# Fitting a helical minibinder to a zinc-ribbon protein

The starting design is an 88-residue minibinder that lays its first helix against the target, a transposase zinc-ribbon domain-containing protein from Desulfovibrionaceae.

Target sequence, possibly a single domain: MAFYFAPREARTTLSCPECGAPLDIRRTCHEAYMQCSSCRRTFKLNQFISRMDDVMEEFLERLYADRV

Starting design: SRVDLEHYTKEEIQIVLYLLRRRAKRYGEPGLAEEADIFLRRLDRLYKREDSRAFRRDRRHLVREIEEFIEIAMEVLERAEERRRAQQ

Predicted complex (target, then binder):
Amino acid sequence: MAFYFAPREARTTLSCPECGAPLDIRRTCHEAYMQCSSCRRTFKLNQFISRMDDVMEEFLERLYADRV
Amino acid sequence: SRVDLEHYTKEEIQIVLYLLRRRAKRYGEPGLAEEADIFLRRLDRLYKREDSRAFRRDRRHLVREIEEFIEIAMEVLERAEERRRAQQ
């Protein structure tokens, strides 16, 4: 069933603050972070939350579904 | 359902409030979005004094207020979403 497999990463519309390349949102078990698709630097999610796009929202809703 | 944020980090609480704010705006509840913004600002101010002796007590109090807000807001938003589905 396709519903058993949530993606562990998704391409957002946000840009890497270091190099300008697209940022991916990624997750571990219970934690999400941003990673640059080019330079591979990772960033805490907090600096991007105020600029959340629809991809980030959907991704995070799946992580926190029982709370919102 | 009961909301429990006691073990959440500041960042995790922020995520929940931002998700709620976006949902509130989407479903025509700007008052809930405004309240979420107020809690976000209070959370930021609290964590600026994370070293204070009163931090743990004040955090517990603020988190309980946020939990209560989220529970009420989720009920309001569920009803707003149901109304929109019934109109389609």

Along that helix, the binder's I15, Y18 and L19 cover a largely hydrophobic target surface that includes L45, I49, M52, L60 and Y64. The binder's R22 and R26 meet an acidic patch around target E57, while M74, on the third helix, rests against target V68.

All structures here, and all verdicts on whether a mutation strengthens, weakens or maintains binding, are computed rather than measured. Each design is made from the best one so far, called the parent, and compared with it.

## The first helix and the acidic patch

The first design combines Y8->V, L19->N, R22->F and R23->V. In the parent, Y8 grazes target Y64 and R67, L19 nestles among target M52, E57, L60 and E61, R22 forms salt bridges to target D54 and E57, and R23 has no lasting contact. The set is predicted to be deleterious. No reliable bound pose emerges, so blame is hard to assign, though a polar asparagine plausibly fits poorly where leucine was packed.

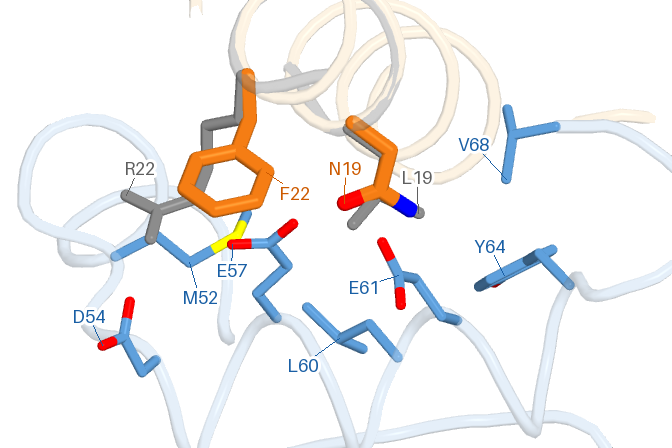
L19->N and R22->F, laid onto the parent's pose near target M52, D54, E57 and L60, with old side chains gray, new ones orange and target residues blue. Here and below, any dashes link polar atoms that lie close in one sampled model; a bond that most other predictions lack is treated as absent in the text.

Next, R22->F is paired with M74->L. Besides its salt bridges, R22 hydrogen-bonds to the backbone of target M52, while M74 touches target V68. The prediction is neutral, which leaves the parent in place. F22 lies across target M52, D53, D54 and E57, and L74 keeps methionine's contact. Elsewhere, binder Q14 gains a hydrogen bond to target N46, while binder I15 and L19 lose some packing. A broad ring may partly make up for arginine's polar bonds.

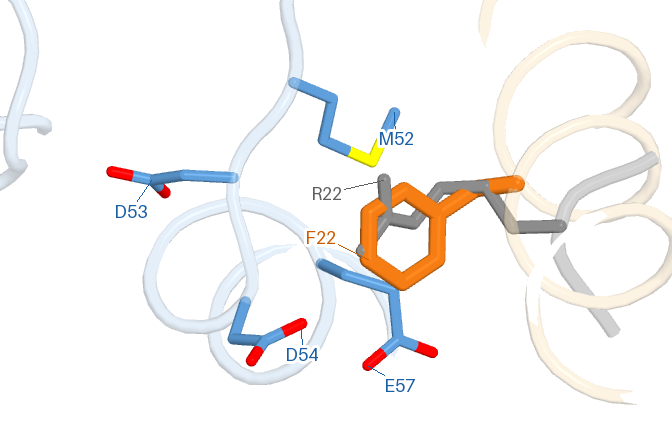
R22->F beside target M52, D53, D54 and E57.

## Around the target's C-terminal end

D4->N and E12->D alter a binder loop residue with no steady contact and a glutamate that brushes target Y64. Together they are predicted to be neutral. D12 packs against and hydrogen-bonds to target Y64 and forms a salt bridge with target R67, yet these contacts bring no clear gain.

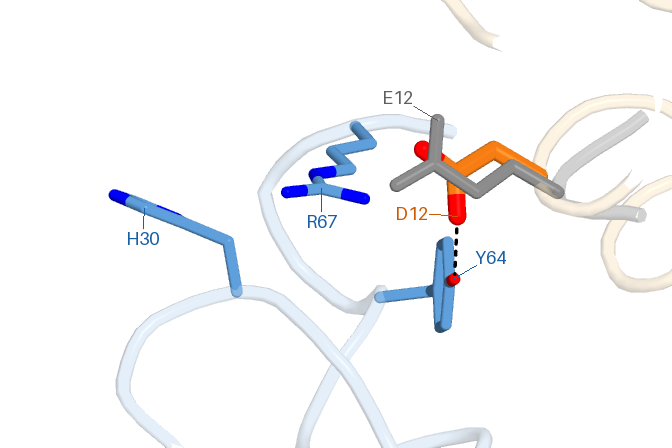
E12->D with target H30, Y64 and R67.

Another design joins E12->D to M74->Q, changing the residues beside target Y64 and V68, respectively. Predicted binding is about the same. D12 makes the same new contacts, while Q74 only skims target V68, so a small gain and a small loss could be cancelling.

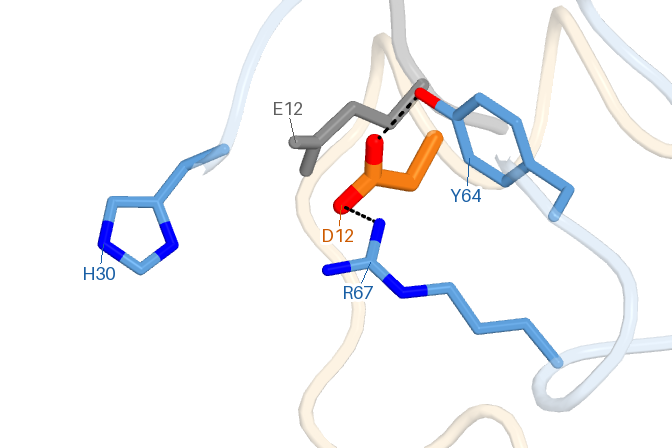
E12->D near target Y64 and R67, with H30 also drawn.

I15->T, L43->V, R53->A and M74->R come as a group. I15 sits against target L45, I49, L60 and Y64, M74 against target V68, and the other two have no steady target partner. The computed effect is neutral. T15 retains target L60 and Y64, R74 still meets target V68, and binder V16 now reaches target Y64. Position 15 appears to tolerate a smaller branched side chain.

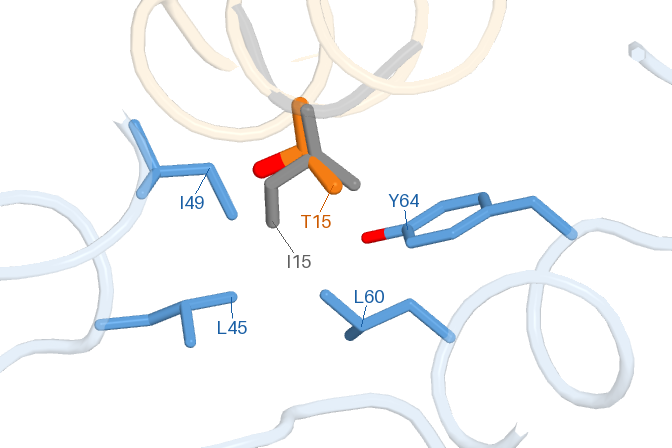
I15->T among target L45, I49, L60 and Y64.

Y8->F removes the hydroxyl from a ring that lightly touches target Y64 and R67, and I70->M changes a third-helix residue with no stable contact. This pair is predicted to be beneficial, and both mutations enter the parent. F8 settles against target R67 and V68, and M70 just reaches V68, although binder E11 loosens from target N46. The less polar ring probably packs more easily here, but neither mutation is tested alone.

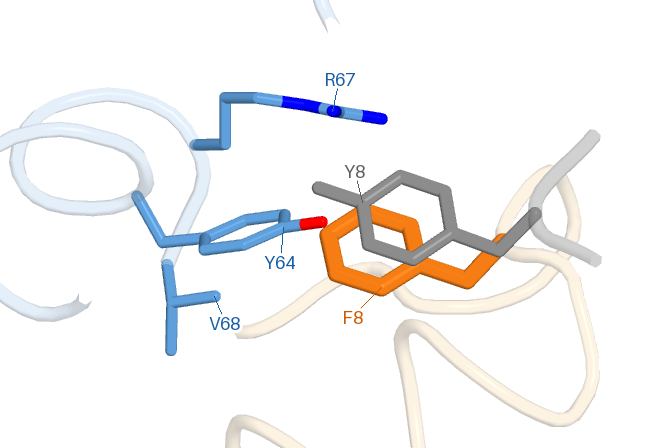
Y8->F beside target Y64, R67 and V68.

M74->Q is then made alone, at a methionine that now only grazes target V68. It is predicted to be neutral and is not kept. Glutamine makes the same glancing contact, suggesting that little depends on this side chain.

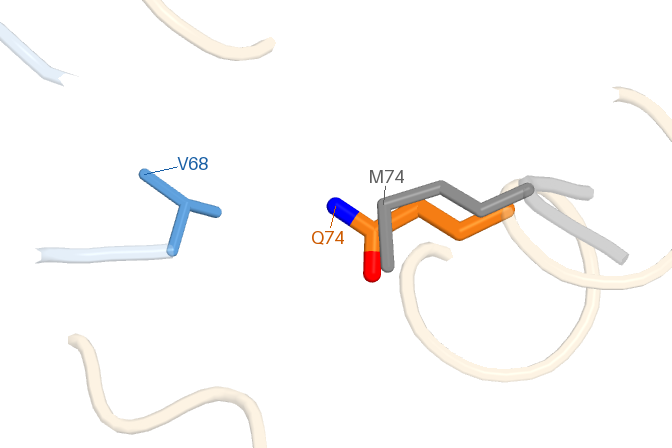
M74->Q next to target V68.

## The hydrophobic middle

The next design carries L5->E, F8->Y, L19->K and R23->V. L5 brushes target V68, F8 leans on target R67 and V68, L19 fills the space by target M52 and L60, and R23 has no steady partner. The result is predicted to be strongly deleterious, and the binder cannot be placed with confidence. Burying a lysine's charge may be costly even with target glutamates nearby, and restoring the tyrosine could add to the loss.

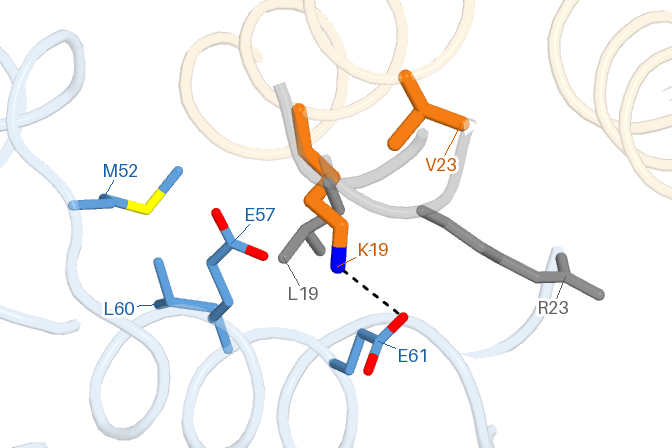
L19->K and R23->V with target M52, E57, L60 and E61.

E11->M and L19->H replace a glutamate in slight contact with target N46 and the same central leucine. Predicted binding falls sharply. There is no trustworthy pose to inspect, but histidine's polar, rigid ring is probably a poor substitute for leucine. The mutation at position 11 may also contribute.

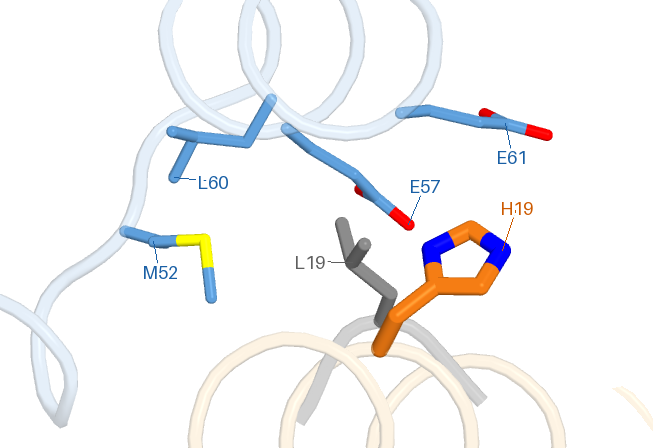
L19->H with target M52, E57, L60 and E61.

D4->N returns alongside I15->V. In this parent, D4 skims target R67, and I15 contacts target L45, I49, L60 and Y64. The design is predicted to be beneficial and becomes the parent. N4 has no steady contact, and V15 gives up target L45 but keeps the rest. Meanwhile, binder F8 reaches target Y64, and binder E11 hydrogen-bonds to the backbone of target N46. Losing a methyl group may let the helix seat better.

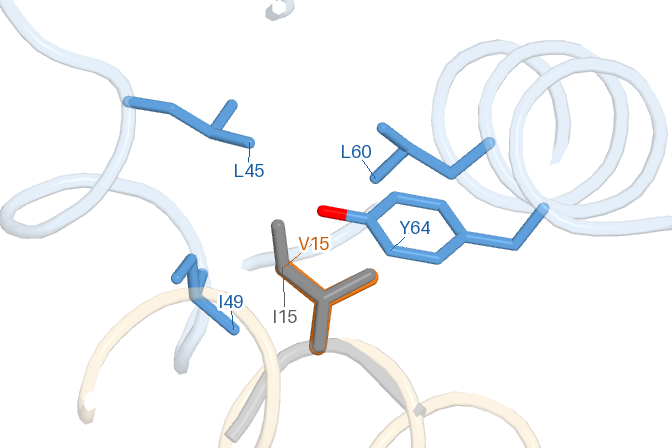
I15->V among target L45, I49, L60 and Y64.

V15->I restores the larger residue against target I49, L60 and Y64, while M74->A shortens a side chain at the fringe of target V68. The prediction is deleterious. I15 regains target L45, but binder E11 loses its backbone hydrogen bond, and A74 has no steady contact. This supports the idea that valine seats the helix better, though the alanine's share is unknown.

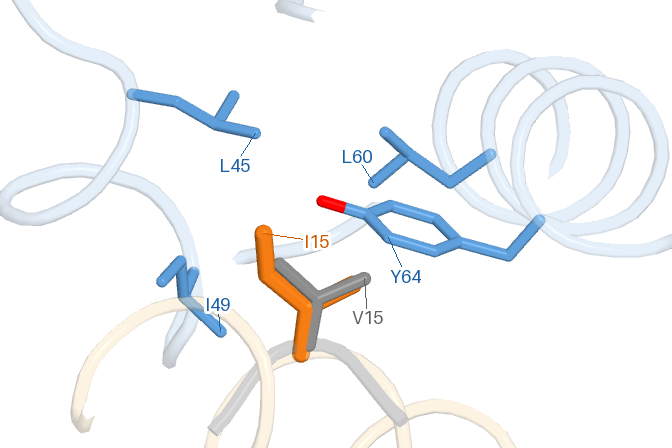
V15->I among target L45, I49, L60 and Y64.

L19->M and R22->N change neighbours on the helix face that both touch target M52 and E57. A strongly deleterious effect is predicted, with no dependable pose. Asparagine is probably too short to cover arginine's patch, and methionine, although hydrophobic, may not match leucine's shape. The two effects cannot be separated.

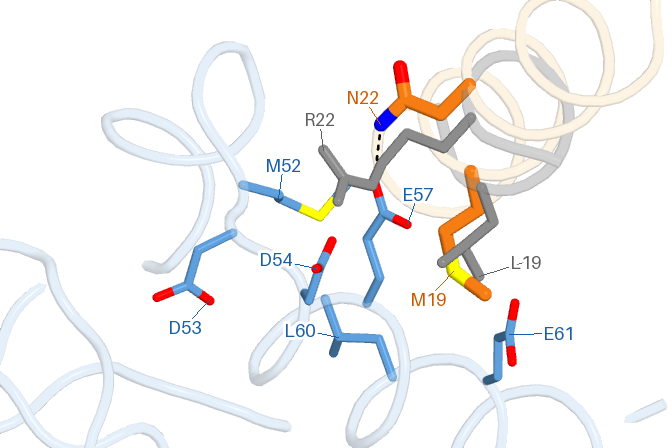
L19->M and R22->N with target M52, D53, D54, E57, L60 and E61.

## The flanks of the interface

E12->D and V16->I both alter residues resting on target Y64, and E12 by now also forms a salt bridge to target R67. The pair is predicted to be neutral. D12 adds a hydrogen bond to target Y64, and I16 extends to target V68. The contacts do not explain the lack of improvement.

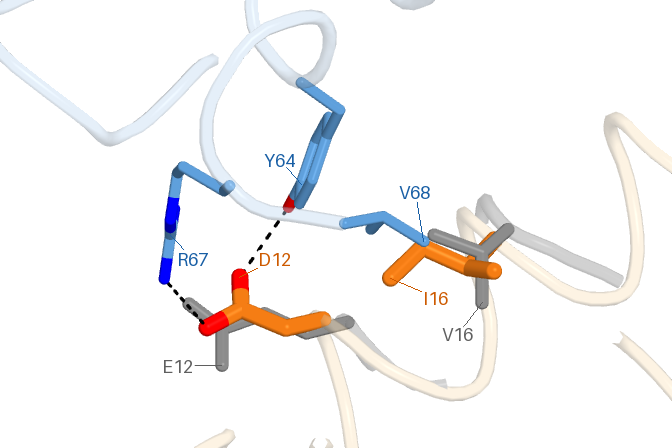
E12->D and V16->I beside target Y64, R67 and V68.

E11->N shortens the residue bonded to the backbone of target N46, and R23->D reverses a charge at the edge of target E57. This design is predicted to be highly deleterious, and its bound position is uncertain. Asparagine may fall short of the backbone, while aspartate may be repelled by the target's acidic patch.

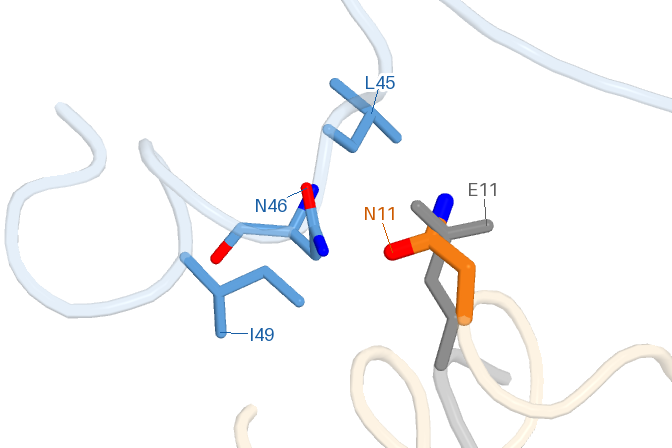
E11->N with target L45, N46 and I49.

R22->K, made alone, replaces the arginine that lies over target M52 and D53 and pairs with target D54 and E57. It is predicted to be strongly deleterious. Lysine keeps the hydrogen bond to target M52 and still touches E57, but the salt bridges and other packing disappear. Binder E11 also loses its bond to target N46, and binder Y18 slips off target S50. Positive charge alone is not enough. Since phenylalanine was tolerated in an earlier pairing, arginine's broad, flat end may be an important part of its fit.

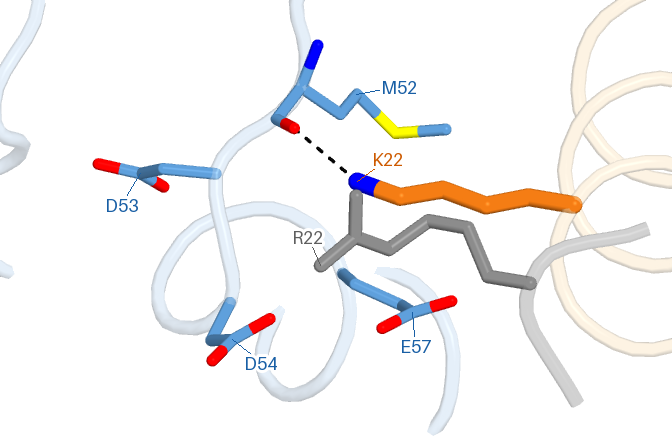
R22->K beside target M52, D53, D54 and E57.

E12->D now appears by itself, shortening the glutamate that contacts target Y64 and R67. The mutation is predicted to be beneficial and is carried forward. Aspartate keeps the packing and salt bridge and adds a hydrogen bond to target Y64, so the shorter acid seems well placed for both partners. Its earlier neutral appearances suggest that the benefit depends on the parent and the accompanying mutations.

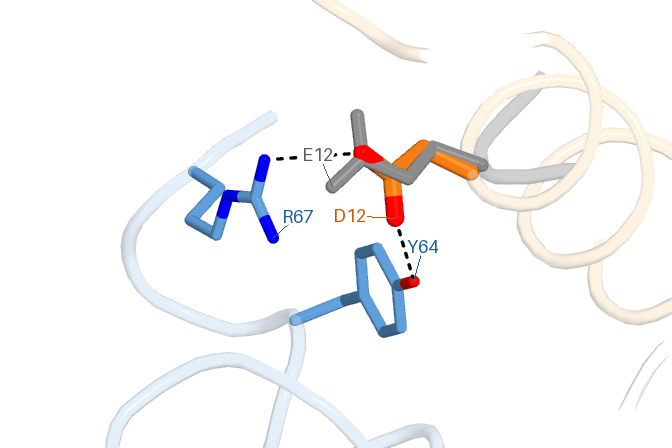
E12->D beside target Y64 and R67.

I13->L, K25->I and D51->G change binder residues without steady target contacts, and M74->E changes one that rests on target V68 in this parent. The combination is predicted to be beneficial, and all four are kept. None of the new side chains holds a target contact, although binder E11 now packs against target L45. An indirect effect on the binder's shape or charge is possible, but the contacts offer little explanation.

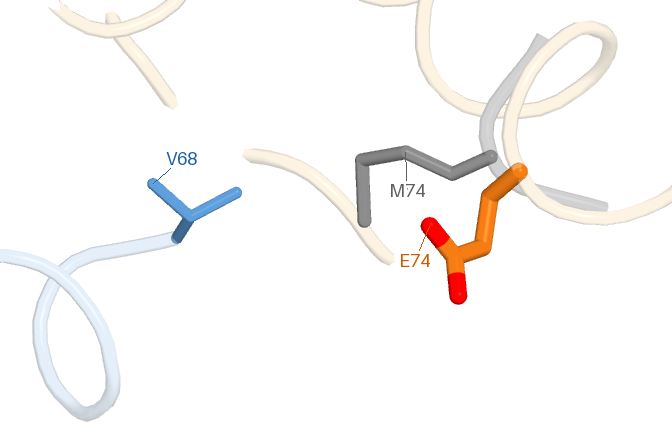
M74->E with target V68.

## The whole interface

That last design is the best overall, predicted to bind far better than the start and with a confidently modelled interface. It carries D4->N, Y8->F, E12->D, I13->L, I15->V, K25->I, D51->G, I70->M and M74->E.

Final sequence: SRVNLEHFTKEDLQVVLYLLRRRAIRYGEPGLAEEADIFLRRLDRLYKREGSRAFRRDRRHLVREIEEFMEIAEEVLERAEERRRAQQ

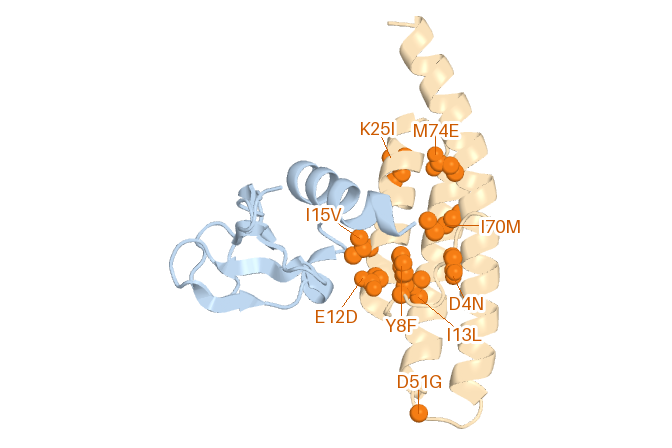
The final complex, with the target pale blue, the binder pale orange and side chains that differ from the start as orange spheres.

The predictions favor a binder helix with a hydrophobic middle and well-placed polar groups at either end. In the middle, compact V15 fits against target I49, L60 and Y64, and L19 against target M52 and L60, supported by the binder's V16 and Y18. At one end, they favor a nonpolar ring at position 8 by target Y64, R67 and V68, a glutamate at 11 reaching target N46, and an aspartate at 12 serving target Y64 and R67. At the other, binder R22 supplies both breadth and charge over target D54 and E57, with R26 alongside. Binder position 74 accepts many side chains.

The clearest thing to avoid is lysine at position 22. On the evidence of combined mutations, the predictions also disfavor replacing L19, especially with a polar or charged residue, shortening R22, giving up E11, returning to isoleucine at 15, or putting an acid at 23 beside the target's acidic patch.